An arginine on a strand of the target, a DUF6795 domain-containing protein from Gammaproteobacteria, offered a binder two kinds of contact: a charged tip for pairing and a long stem for packing. Around it lay aromatic, aliphatic and acidic side chains.

Target sequence: MVSFFGLKRYDVELSPPVKGRITDNGEPVVGAEVVRELFYAGYDKKNALFDSSTTNDNGEFEFDEKIIKSRAPGDIFGQNSMVFQDIYIEKKTEKLSDEDKYYWLWCTRKSWPSEDQLNKLMLHLEADLQNKEIQHEVDLSKNGGRSDQPIISLCYFKDESIKSYYKSKVVENYNELK

Starting minibinder, 76 residues: VELDEEVARAAVERFLEQIGADLGSQPDELVQEFRDYFAEAILEQEADPDDDELVGRAYRYALLRHDRAVRVRRRQ

Modelled complex:
């Protein structure tokens, strides 16, 4: 008994599988590097994990799930370490050091363990580069989660559990943003 | 303009008190993003500065924007 005390490790999902498709004014974006950046202090307090996917002839990209081993204390007393998830494309711009130099397809911080509702959204990261950046808030309360899980994304998600905002104003129909 | 900044500051303090946090412990950039959100809402949308739902939404936006900015700078 004592020999196993405090040695337990958990599989922590930093990301589910991801699938998406990128267009620019309706045309597939081919050969773009999509970067996935994942941070979890319960695994590495200093460094994020990175990988990338290149869009194909149809503008599509994908990532495998990412699971790591961790002894994070959050598993003992319900203390949750946050998982930070960013998926983005660097803009082709001459401005250096401009913090607006990325197209953000998915930007959030979330609790572990993962939520099926969020994982389903990450299988449909579909965006046009001309889209406006949206603040989505997902109601996860049916499964015991928070009612206002925030996501910042260029993706125009449609789901009955999502409220979407642009510049503080609720968005009822994305065509309003044209 | 000065009035909008005071209203935004009061809203930040009110929300942080509700969640048991202290304004002095919040990064300056997060507070600025929060104020910018409020300025947009009040000036352009004529929003109620005492709307707790707006305050919460502004904070969640600011938090994600701040997290993103920190990560971008560390990659530089």

The binder laid its third helix across this arginine, Arg109, while its second helix reached toward the target's Lys167 and Ser168. All structures and outcomes here were predicted by computation, and none was measured.

## Trial 1: D67E

With D67E, in the binder's third helix, the modelled interface improved. Aspartate had touched the target's Phe84 and formed a salt bridge with Arg109. Glutamate kept both contacts and also packed against Arg109, probably thanks to its extra methylene. Contacts along the second helix rearranged too. The replacement was carried forward.

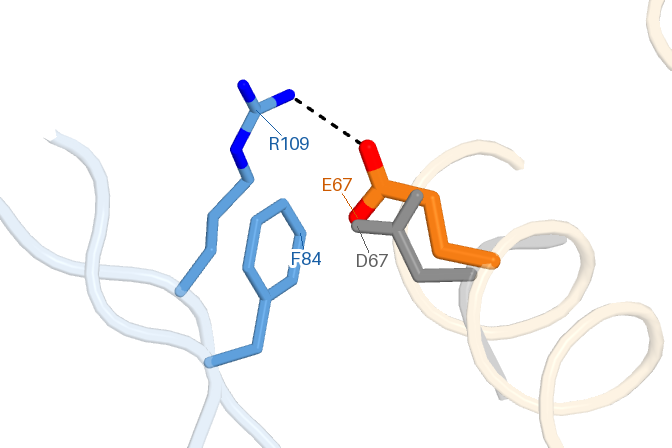
D67E beside the target's Phe84 and Arg109, with the old side chain gray, the new one orange and target residues blue. These views use one predicted model apiece and draw its polar contacts as dashes; the description keeps to bonds found in a majority of the models.

## Trial 2: Q45R and R71E

Together, Q45R and R71E left the prediction about level, and neither was kept. Binder position 45, in the second helix, lost its hydrogen bonds to the target's Gln135 and Ser168. Position 71 traded a salt bridge with Asp86 for a like charge near the target's Glu37. New packing by the binder's Tyr37 and Glu40 may have compensated.

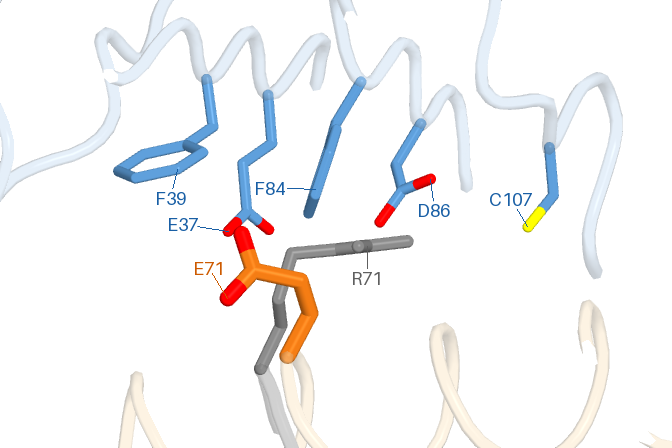
R71E with the target's Glu37, Phe84 and Asp86.

## Trial 3: E67D and V72D

The pair E67D and V72D came out far behind in the prediction. The first undid the earlier gain. The second put a carboxylate where valine had rested against the target's Asp98, Tyr102 and Trp104. Despite a new hydrogen bond to Tyr102, repulsion from Asp98 and lost packing on Trp104 plausibly added to the cost.

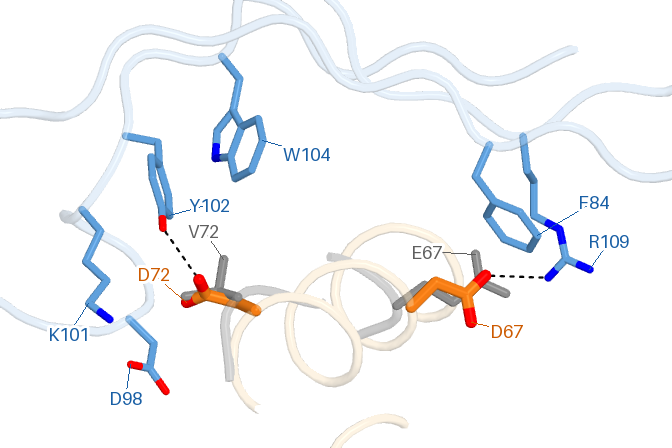
V72D and E67D among the target's Phe84, Asp98, Tyr102, Trp104 and Arg109.

## Trial 4: L64M

L64M was expected to reduce affinity. Midway along the third helix, leucine had nestled between the target's Cys107 to Arg109 and Pro150 to Ile152. Methionine lost touch with Cys107 and Ile151, suggesting that an unbranched chain filled this patch less well.

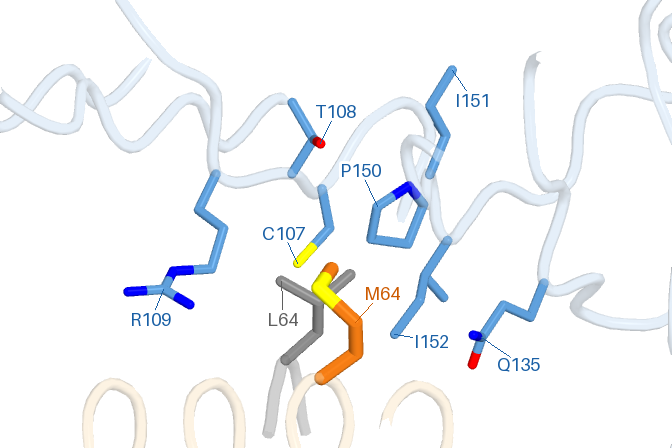
L64M with the target's Cys107, Arg109, Pro150 and Ile151.

## Trial 5: Y61P

The modelled interface deteriorated sharply with Y61P. Tyrosine had lain against the target's Gln135 and Ile152, but the proline variant could not be placed reliably, leaving its contacts unknown. Proline lacks the amide hydrogen a helix relies on and may have distorted the main binding helix.

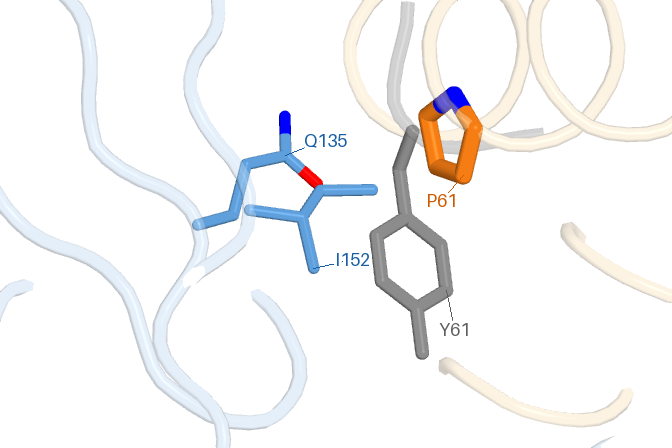
Y61P near the target's Gln135 and Ile152.

## Trial 6: Q18E

Q18E came out ahead in the prediction and joined the running best. Glutamine, in the first helix, had made no lasting contact with the target. Glutamate formed a salt bridge with Arg109, so the gain may have come from engaging that arginine from another helix.

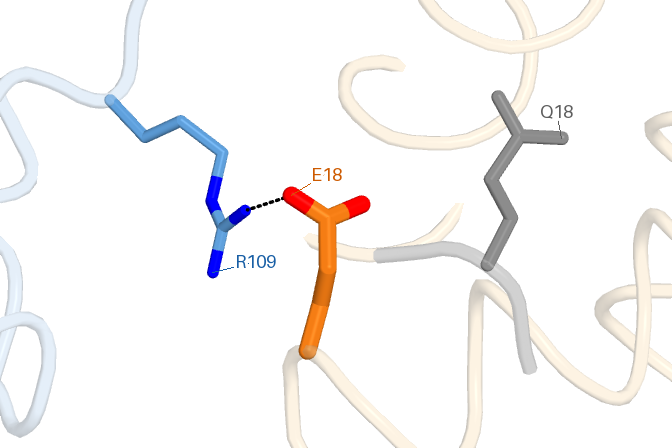
Q18E beside the target's Arg109, with the old binder laid onto the new pose.

## Trial 7: R65H

R65H was expected to reduce affinity greatly. Arginine, on the third helix, had paired with the target's Glu99, whereas histidine leaned on Ile152. Shorter and mostly uncharged, histidine was presumably a poor partner for the nearby acids in this design.

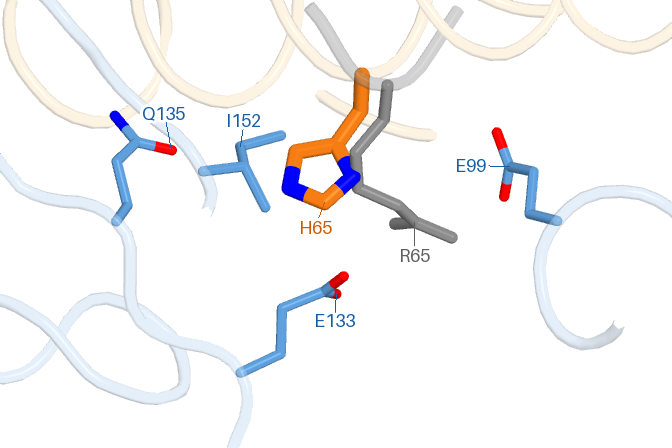
R65H with the target's Glu99, Glu133 and Ile152.

## Trial 8: R71W and R73M

With R71W and R73M, the modelled interface deteriorated markedly. Tryptophan touched the target's Phe39 and Phe84 but gave up the salt bridge to Asp86, and the binder's Glu18 parted from Arg109. Position 73 only grazed the target's Asp98 before and after. This pointed toward position 71, although neither replacement was tested alone.

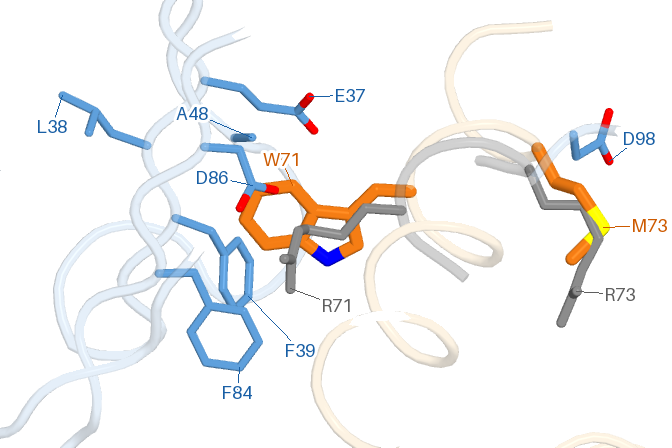
R71W and R73M with the target's Phe39, Phe84, Asp86 and Asp98.

## Trial 9: L54E and Y61R

Combining L54E and Y61R was expected to enhance affinity, and both were carried forward. Binder position 54, previously without a stable contact, now met the target's Ser168. Arg61 preserved tyrosine's packing on the target's Ile152 and added a salt bridge to Glu133. The pose also shifted: the second helix gained backbone hydrogen bonds with Lys167 and Ser168, while the binder's Glu18 lost its bridge. The benefit could not be assigned to either replacement alone.

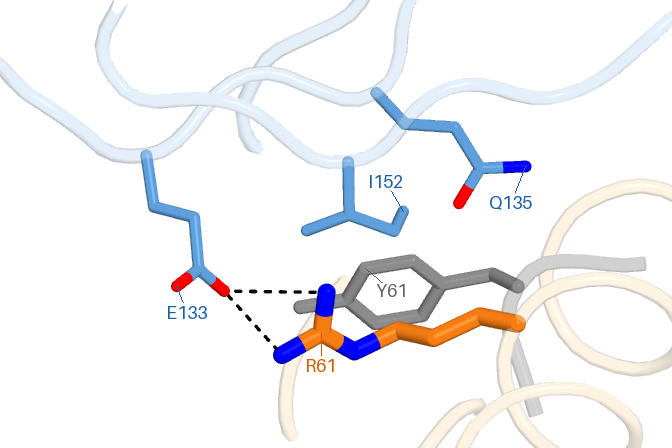
Y61R beside the target's Glu133, Gln135 and Ile152.

## Trial 10: E46Q

E46Q made little difference to the prediction and was not retained. In the loop before the third helix, glutamate had formed a salt bridge with the target's Lys167. Glutamine kept only the packing, suggesting that the charge pair contributed little.

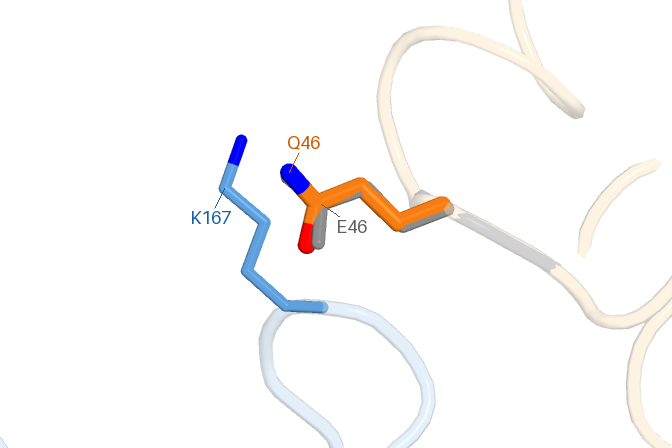
E46Q next to the target's Lys167.

## Trial 11: R71S and R75N

A design with R71S and R75N came out behind in the prediction. These arginines, late in the third helix, had paired with the target's Asp86 and Glu37, respectively. Serine scarcely reached the target, while asparagine stayed against Phe50 and hydrogen-bonded to the backbone of Ala48. Short, neutral side chains apparently could not make up for the combined loss.

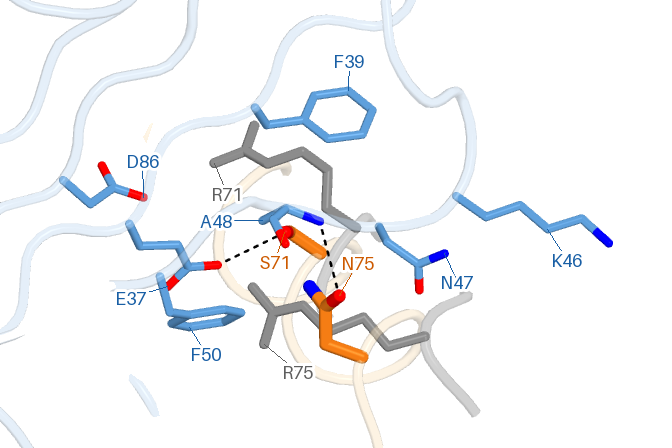
R71S and R75N with the target's Glu37, Ala48, Phe50 and Asp86.

## Trial 12: R61E

Under R61E, the modelled interface deteriorated. Glutamate still touched the target's Ile152, but faced Glu133 with a like charge where arginine had made a salt bridge. Since the packing survived, charge was the likely cause.

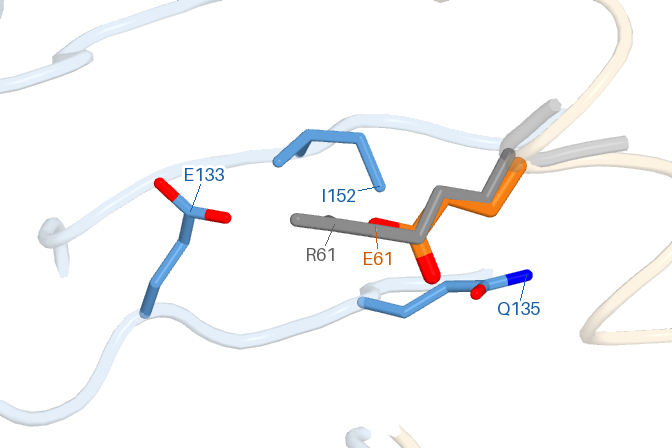
R61E near the target's Glu133 and Ile152.

## Trial 13: Y37F

Y37F left predicted affinity essentially unchanged, and the running best stood. Either ring, on the second helix, merely brushed the target's Glu99, so the hydroxyl seemed to matter little in this pose.

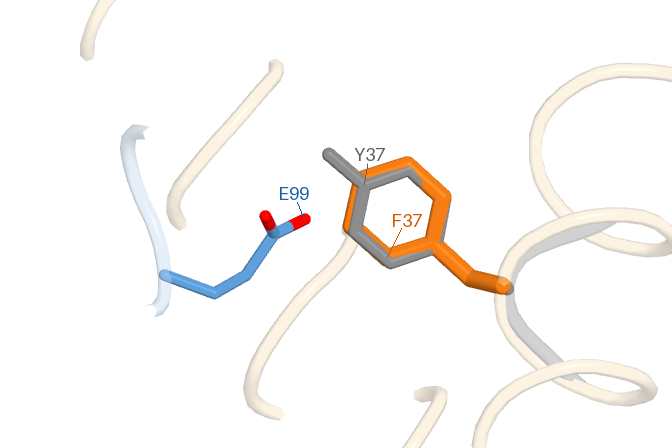
Y37F beside the target's Glu99.

## Trial 14: E46Y

E46Y came out about even in the prediction and was set aside. Tyrosine lay against the target's Lys167 without glutamate's salt bridge, again suggesting that this loop position did not need a charge.

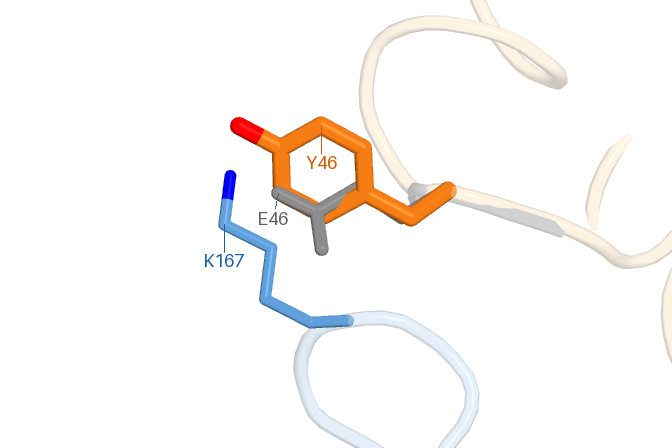
E46Y with the target's Lys167.

## Trial 15: L64I and R71P

L64I with R71P was expected to reduce affinity. Isoleucine lost leucine's contact with the target's Arg109, and proline gave up Phe39, Phe84 and Asp86. The binder's Glu67 also separated from Arg109. Altered branching, a disturbed helix or both could have been responsible.

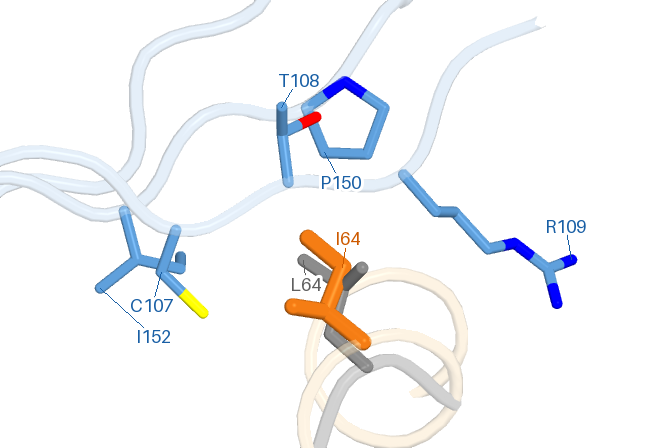
L64I among the target's Cys107, Thr108, Arg109 and Pro150.

## Trial 16: E67F

The modelled interface held steady with E67F, so glutamate stayed. Phenylalanine packed against the target's Phe84 and Arg109 without a salt bridge. Since aspartate had made that bridge yet trailed glutamate, reach and packing probably counted for more than charge here.

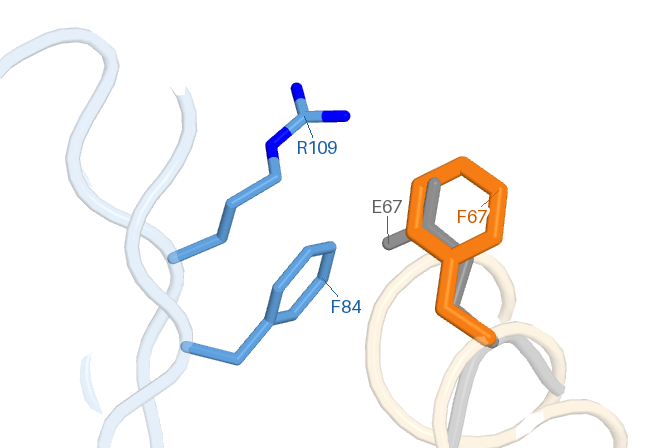
E67F beside the target's Phe84 and Arg109.

## Trial 17: E46K and R65H

E46K and R65H together left the prediction much as it was and were not adopted. Lysine lost glutamate's hold on the target's Lys167, and histidine lost arginine's contacts with Glu99, Trp104 and Glu133. The contacts did not explain why R65H, so costly earlier, was tolerated. The shifted pose or the binder's Arg61 may have cushioned it, but E46K complicated the comparison.

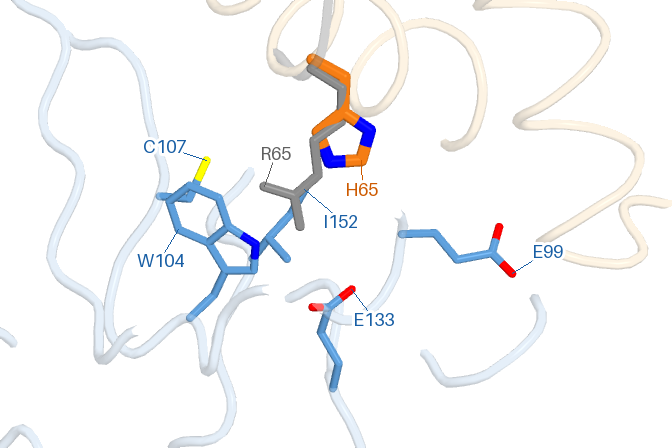
R65H with the target's Glu99, Trp104 and Glu133.

## What the predictions favored

The overall best design carried Q18E, L54E, Y61R and D67E. It came out far ahead of the start in the prediction, with a confidently modelled interface.

Final sequence: VELDEEVARAAVERFLEEIGADLGSQPDELVQEFRDYFAEAILEQEADPDDDEEVGRAYRRALLRHERAVRVRRRQ

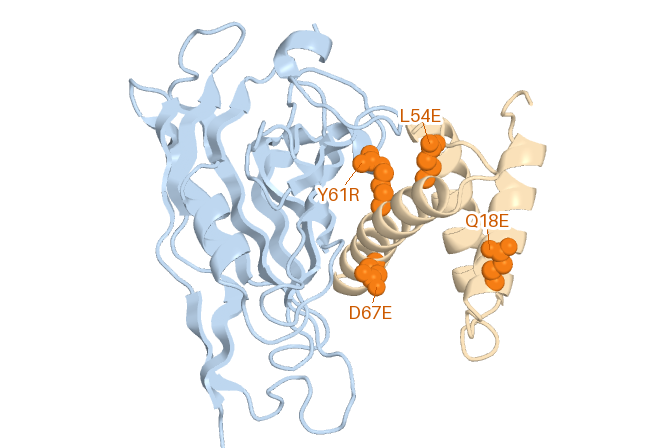
The final complex, with the target pale blue, the binder pale orange and side chains that differ from the start as orange spheres.

The predictions favored an arginine-rich helix matched to the target's acids. The binder's Arg60 paired with Glu137 and Asp148, Arg61 with Glu133, and Arg65 with Glu99 and Glu133, while Arg68, Arg71 and Arg75 shared Glu37 and Asp86. Arg60 and Arg68 were never varied, and the cost of losing Arg65 or Arg71 depended on context.

Amid these charges, the models preferred leucine at binder position 64 and, at 67, a side chain large enough to pack against the target's Phe84 and Arg109. Binder positions 44 and 45 added backbone hydrogen bonds at the edge, while 37 and 46 tolerated the replacements tried. The predictions argued against proline in the binding helix and an acid at 61. Less certainly, because the replacements came in pairs, they also disfavored an acid at 72, tryptophan at 71, and short, neutral side chains at both 71 and 75.